What makes a better minibinder for a bacterial glutathione S-transferase

Target, a bacterial glutathione S-transferase: MTTADLTLYYAPRTRAFTALWLLEELGEDYVLESFDLSTGRHKQPDYLALNPMGKVPMVVDRGRAVPEIGAIAIYLADLYAEGGLAPGADDPKRPDYLRWIFFASAIIEPALGEKLFGWTPAPSSLAWGSFDEMVRVATDGVSQGDWLLGETFSAADILVGAGLRFGMMFGALPTDGPIADYVARCTSREAFKRALAIDEREGERFSPQASSEVEAGEDDGGNS

Starting binder, 90 residues: MNLLLLEPEIELDEDNVIVRFTFKYNENDDVDFDPDDLDEDDDGVDVVTVTITLPAELAEVATDSLFDLAGSALSTAEKIVKRRRRRRRR

Here is the predicted structure of the unmutated complex.
Amino acid sequence: MTTADLTLYYAPRTRAFTALWLLEELGEDYVLESFDLSTGRHKQPDYLALNPMGKVPMVVDRGRAVPEIGAIAIYLADLYAEGGLAPGADDPKRPDYLRWIFFASAIIEPALGEKLFGWTPAPSSLAWGSFDEMVRVATDGVSQGDWLLGETFSAADILVGAGLRFGMMFGALPTDGPIADYVARCTSREAFKRALAIDEREGERFSPQASSEVEAGEDDGGNS
Amino acid sequence: MNLLLLEPEIELDEDNVIVRFTFKYNENDDVDFDPDDLDEDDDGVDVVTVTITLPAELAEVATDSLFDLAGSALSTAEKIVKRRRRRRRR
């Protein structure tokens, strides 16, 4: 009998890392189907039949495809409840748990795009508000205790923690203060360290399809 | 490591899509910095650019996976910055 019928479709050095970390925290056996994102594997017809958006991550569990990191987190944490990553449906913390999971995908990710990529938002009629509002709300959330729901780590911390970490990795968020302290608590977890080692191993397997080094000089940039 | 990603540049021609990720950093790795205060004119501030080139038929990857390509670029940039910092030490 196979010991795992759960597959993660993964590209190293991408935001799919959130799903890899989730699986390491969950403790279930899984198969890692890893590919180099630059090959366009996620845009091929057989992949699109499972995930029409053509993005990573995607999980296939006993033949059922689950794209979208928020759906993956809710599905896996509820189904494999022995992992202890989700409050039950009747738990008083369940609403806030769900809110934080959707905050990661619906607010953190687009706010980082605004900040980092010059996506000029229309005035604050957009669903995610603004980068500054995201930072304020996240700061308040991570300042209430060790974890978003209090004393107990949950899948919400995996999604929010990974999103905030990506913001810090690209310089959008400061390296000190409450968000940085929270991310340090996340990255100190043994499951995170296992996921990072897997990510590094998988990234080394794929020769760079694209890289160059541009010697950078001190730019006297103004017309002084 | 404290690198600030600047807005990426994307160029498309008949054969390729080219994405350039530029990171600003301080040569002194002992200094934490506020990403909003990093000024190109300050002593010790330098840049590194990582270029990812894909065949033009994969242009969709460049445009809708930009965040994820940035992660690969960051990994390369960090290696370059570590190497540069090591070379500066005698």

The site has a hydrophobic patch (target L112, F117, F166, M169 and F170) beside a basic stretch (target R13, T14 and R15). Target L37, S38, H42, K43 and K55 form another flank. The binder lays its second helix across these surfaces, while its N-terminal loop rests on target F117, F170 and G171. All structures and outcomes here are computed predictions, and none comes from an experiment. Each variant is built on the best design so far, called the working design, and compared with it.

1. Once L4I, L5E, E40L and V47I are made, the predicted interaction is severely undermined, so the starting binder stays. No reliable bound arrangement emerges. Binder L5 originally lies against target F117 and F170, and putting a charge on that aromatic surface is a plausible cause, though the four changes cannot be separated.

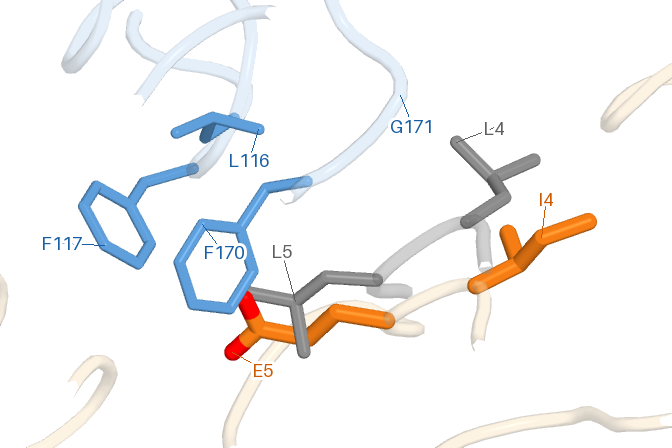
L5E and L4I near target L116, F117, F170 and G171, with old side chains gray, new ones orange and target residues blue. Each close-up shows one of several predicted models, with close polar atoms joined by dashes; a bond that most other predictions lack is treated as absent in the text.

2. The L69F, S72Q, L74W variant is predicted to engage the target more strongly, and it becomes the working design. All three changes sit in the second helix. Binder F69 extends from target L37 to S38, and W74 keeps the packing on target M169 and F170 while hydrogen bonding to the M169 backbone. Where serine hardly reached, binder Q72 bonds to the backbone at target P12 and R13. The larger side chains probably fill the interface better together.

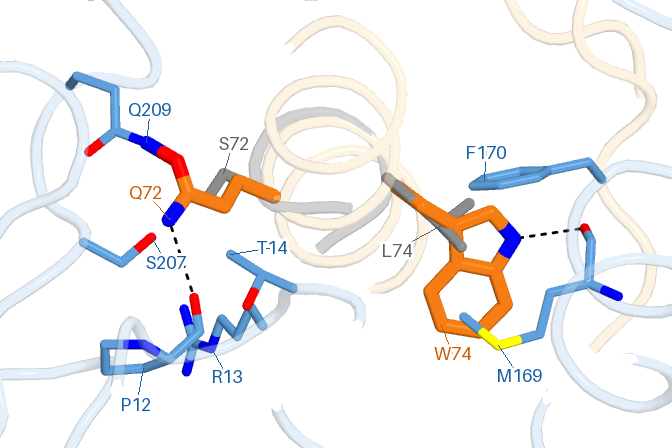
S72Q and L74W with target P12, R13, T14, M169 and F170.

3. In the L66F, G71S, I80M variant, the modelled interaction is weakened, and the changes are dropped. Along the second helix, binder position 66 moves from target W119 to F117, and position 80 from target V214 to G217. Binder S71 gains a hydrogen bond to the target R13 backbone. These contacts offer no clear explanation for the loss.

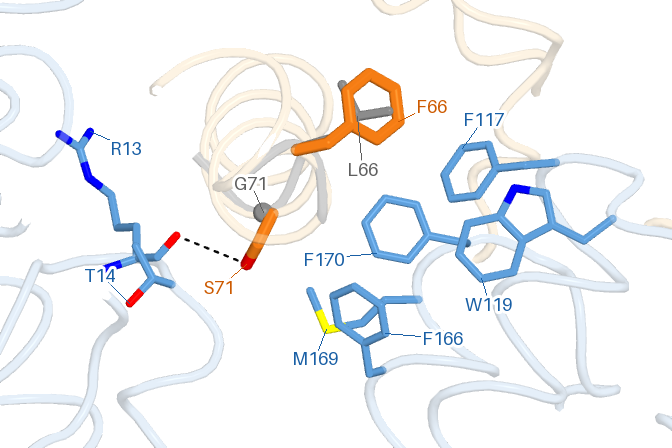
G71S and L66F with target R13, F117, W119 and F170.

4. D13T, P35H, S65D and G71I together appear to improve predicted binding, and all four enter the working design. Binder I71 fills space that glycine left open, against target R13, T14, R15, F166 and F170. Binder D65 keeps serine's hydrogen bond to target H42 and adds salt bridges to target K43 and K55. In the first helix, H35 settles on target G171 and A172 and bonds to the latter's backbone, while binder T13 makes no lasting contact. Better packing and charge pairing could both contribute.

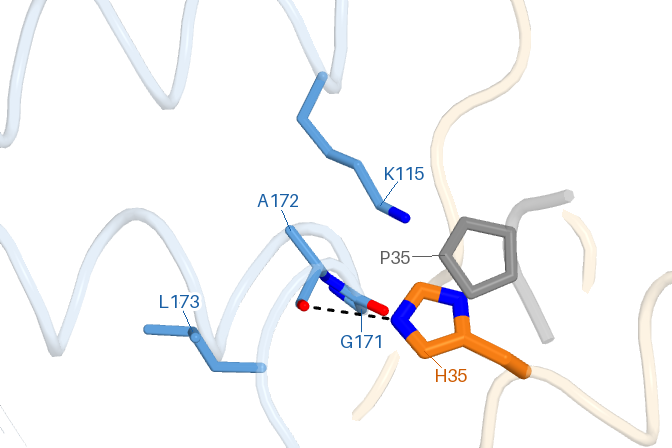
P35H near target K115, G171, A172 and L173, with the old binder laid onto the new pose.

5. L4I, F23L, D65E and L66K on the target: probable impairment of computed binding, so none is kept. Shrinking F23, on the binder's second strand, removes its contact with target F170, and binder L5 loses its backbone hydrogen bond to that residue. Binder I4 only grazes target G171, while E65 retains both salt bridges. Binder K66 still lies on target F117, but brings a charge to a hydrophobic surface. Poorer coverage of that patch is a reasonable reading.

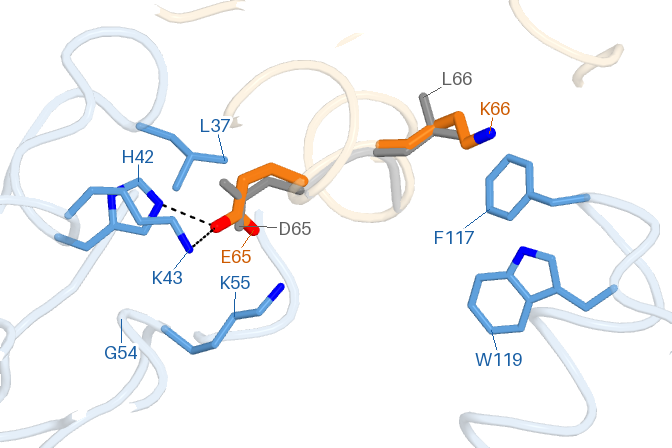
D65E and L66K with target H42, K43, K55 and F117.

6. If D43P, T51E and T53V are introduced, binding is expected to stay about the same, and the working design stands. Binder loop position 43 has no stable contact either way. On the third strand, E51 and V53 merely brush target V214 and Q209, respectively, which probably explains the tolerance.

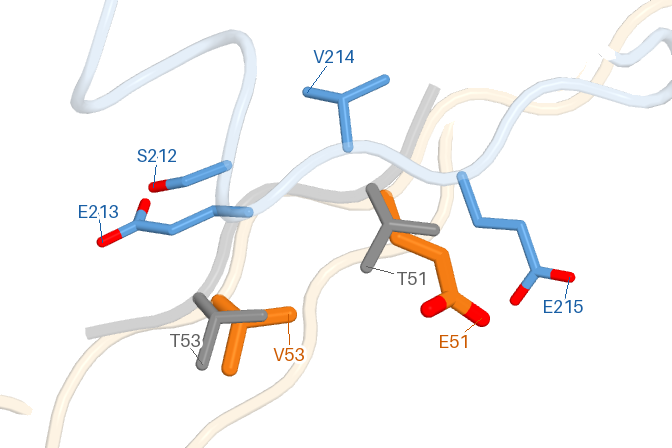
T51E and T53V beside target S212, E213, V214 and E215.

7. Once L4V, E7K and T51E are made, the predicted interaction is preserved, and the changes are not carried forward. Binder V4 loosens the contact with target G171, and position 7 stays at the fringe of target L116 and F117 despite its reversed charge. This time binder E51 forms backbone hydrogen bonds with target S212 and rests on V214, without a net benefit to the variant.

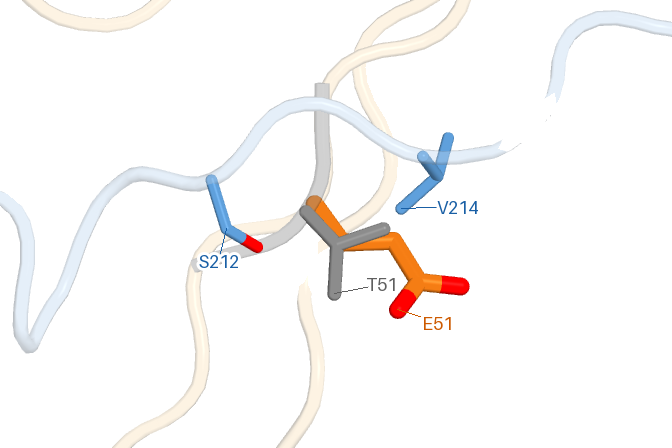
T51E with target S212 and V214.

8. The D65E, I71Q, I80K, R88Y variant is predicted to engage the target less strongly than the working design, and is set aside. Binder Q71 bonds to the backbone of target T14 and R15 but gives up isoleucine's packing on target R15 and F170. Binder E65 lacks the salt bridge to target K55 here, while positions 80 and 88 have little or no contact. New hydrogen bonds apparently fail to make up for the lost packing or charge pairing.

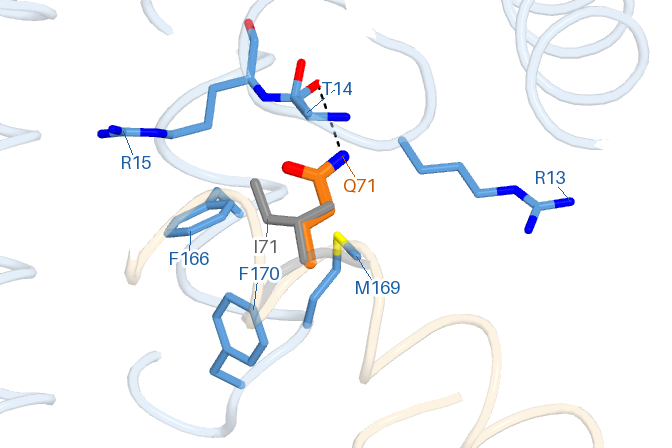
I71Q among target R13, T14, R15, F166 and F170.

9. In the L5F, P8K, F23T, D46N variant, the computed interaction is weakened, leaving the working design in place. In the binder's N-terminal loop, F5 and K8 maintain the contacts with target F170 and F117. Binder T23 cannot reach target F170, binder F67 comes off target F166, and position 46 loses only glancing contacts. This is another setback involving a smaller residue at 23, though a lysine beside the aromatic patch may also cost something.

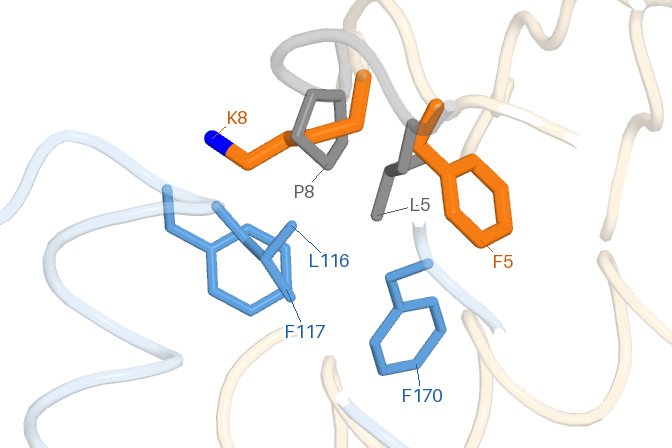
L5F and P8K with target L116, F117 and F170.

10. D32E, I71V and R84T appear to have no net effect on predicted binding, and are not adopted. Binder V71 keeps isoleucine's partners except target R15, suggesting that a smaller branched hydrophobe serves. Binder loop residue E32 gains hydrogen bonds to target T175 but stays near the like-charged D176, and binder T84 is out of contact. Binder F23 also leaves target F170 here, so that contact alone may not explain the earlier losses.

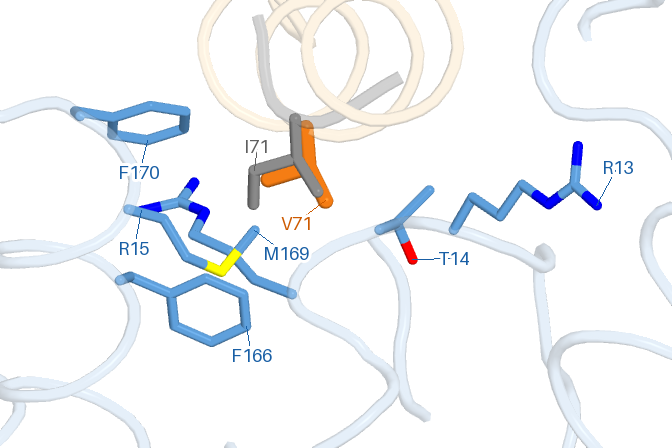
I71V among target R13, T14, R15, F166 and F170.

11. D46N, V47R and A70Y on the target: probable impairment of modelled binding, so the variant is discarded. Binder Y70 touches target F117 and F170 as alanine did, but the binder shifts, and its L4 and L5 lose hold of target G171 and F170. On the third strand, N46 and R47 are out of contact, costing position 47 its backbone bond to target G217. Tyrosine may be too bulky for alanine's space.

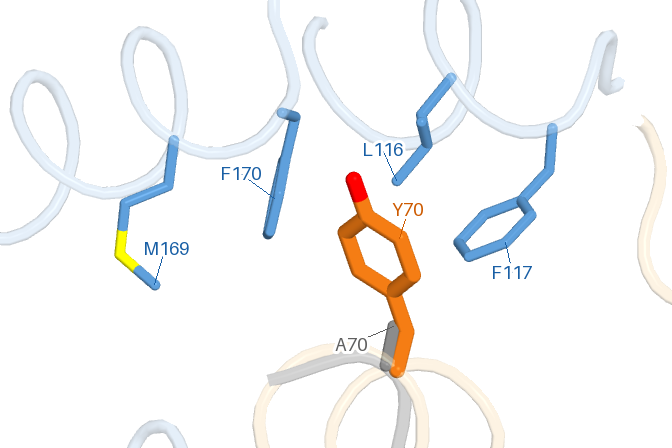
A70Y with target L116, F117, M169 and F170.

12. If L4V, E27V and Q72N are introduced, predicted binding stays about level, and the working design is unchanged. Binder N72 still lies against target R13, trading a hydrogen bond to target P12 for a backbone bond with R13, so either amide seems acceptable. Binder V4 again only skims target G171, and binder loop position 27 remains off the interface.

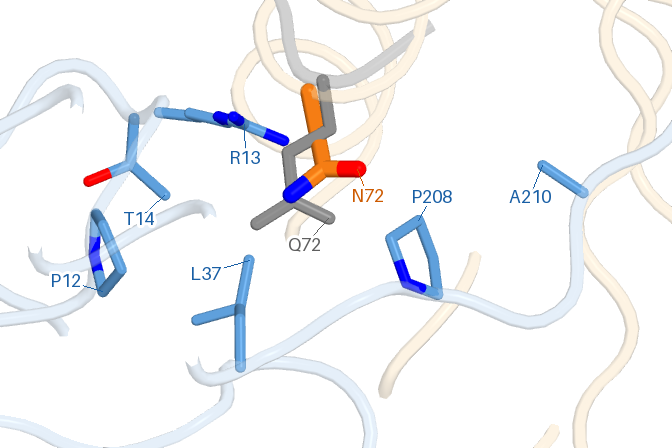
Q72N near target P12, R13 and T14.

13. Once L58E, F67S, F69M and I71R are made, the modelled interaction is badly undermined, and all four are rejected. Binder F67 normally nestles among target R15, L112, F117, F166 and F170, a space serine leaves mostly empty. Binder M69 loses target L37 and S38, R71 puts a positive charge beside target R15, and position 58 loses only a marginal contact. Lost packing and repulsion probably compound each other.

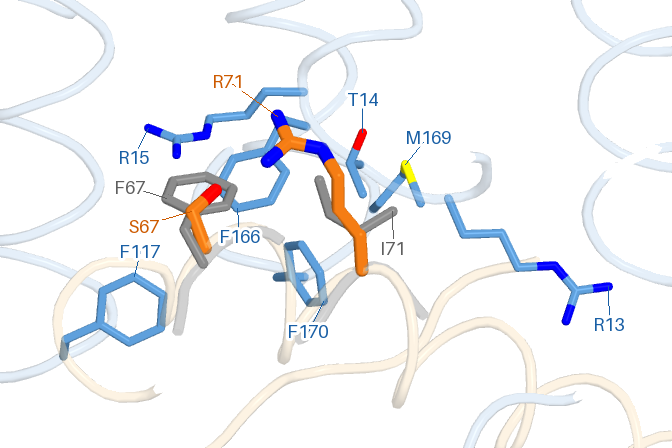
I71R and F67S with target R13, R15, F117, F166 and F170.

14. The E27S, V47T, R84F variant is predicted to engage the target about as strongly as the working design, which is retained. Binder T47 keeps the bond to target G217, which uses only backbone atoms. Neither S27 nor F84 of the binder holds a contact, so the interface changes little.

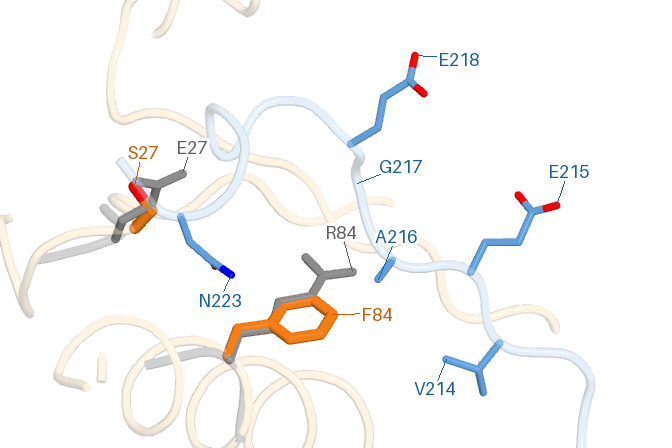
R84F and E27S, with target V214, E215, A216, G217 and E218 drawn.

15. In the F67Y, A70W, Q72L variant, the predicted interaction is greatly weakened, and nothing is kept. Binder Y67 loses target L112, F117 and F166, perhaps because its hydroxyl suits that hydrophobic pocket poorly. Binder L72 loses the hydrogen bond to target P12. Binder W70 reaches target L116, but the binder's L4 and L5 come away, as they did with Y70, again suggesting crowding.

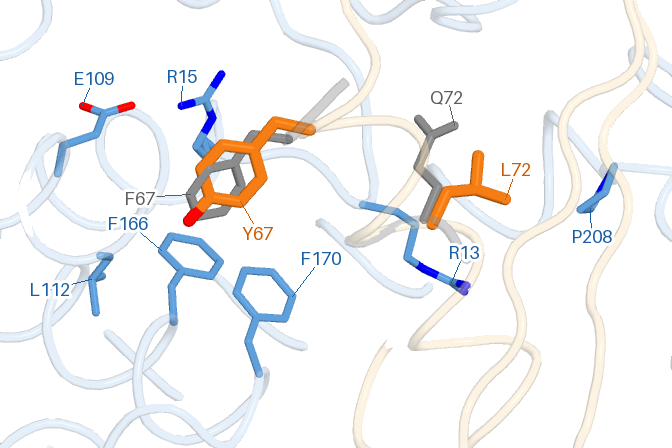
F67Y and Q72L with target R13, R15, L112, F166 and F170.

The best design is variant 4, which carries L69F, S72Q and L74W along with D13T, P35H, S65D and G71I. Its predicted binding is far better than that of the starting binder, and its interface is modelled with confidence.

Final sequence: MNLLLLEPEIELTEDNVIVRFTFKYNENDDVDFDHDDLDEDDDGVDVVTVTITLPAELAEVATDDLFDFAIQAWSTAEKIVKRRRRRRRR

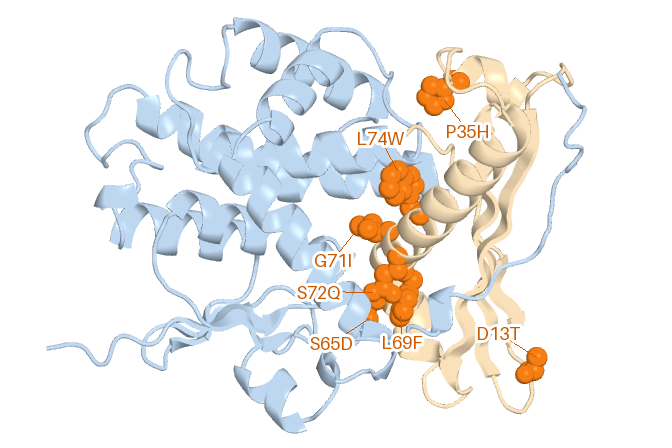
The final complex, with the target pale blue, the binder pale orange and side chains that differ from the start as orange spheres.

The predictions favor a binder whose second helix covers the hydrophobic patch with phenylalanine at 67, a small residue such as alanine at 70, and isoleucine or valine at 71, flanked by L66 and W74. They also favor F69 against target L37 and S38, and an amide at 72 near target R13. Aspartates at binder 64, 65 and 68 complement target K43, K55 and R15, while binder L5, F23 and H35 line the edge around target F170 to A172. Because the changes come in groups, each individual preference is an inference.

The predictions argue against a charge at binder position 5, serine or tyrosine at 67, large aromatics at 70, and polar or positive side chains at 71. Replacing L66, shrinking F23 or lengthening D65 also looks unpromising. Peripheral binder positions such as 27, 43, 51, 53 and 84 tolerate the changes tried but show no predicted gain.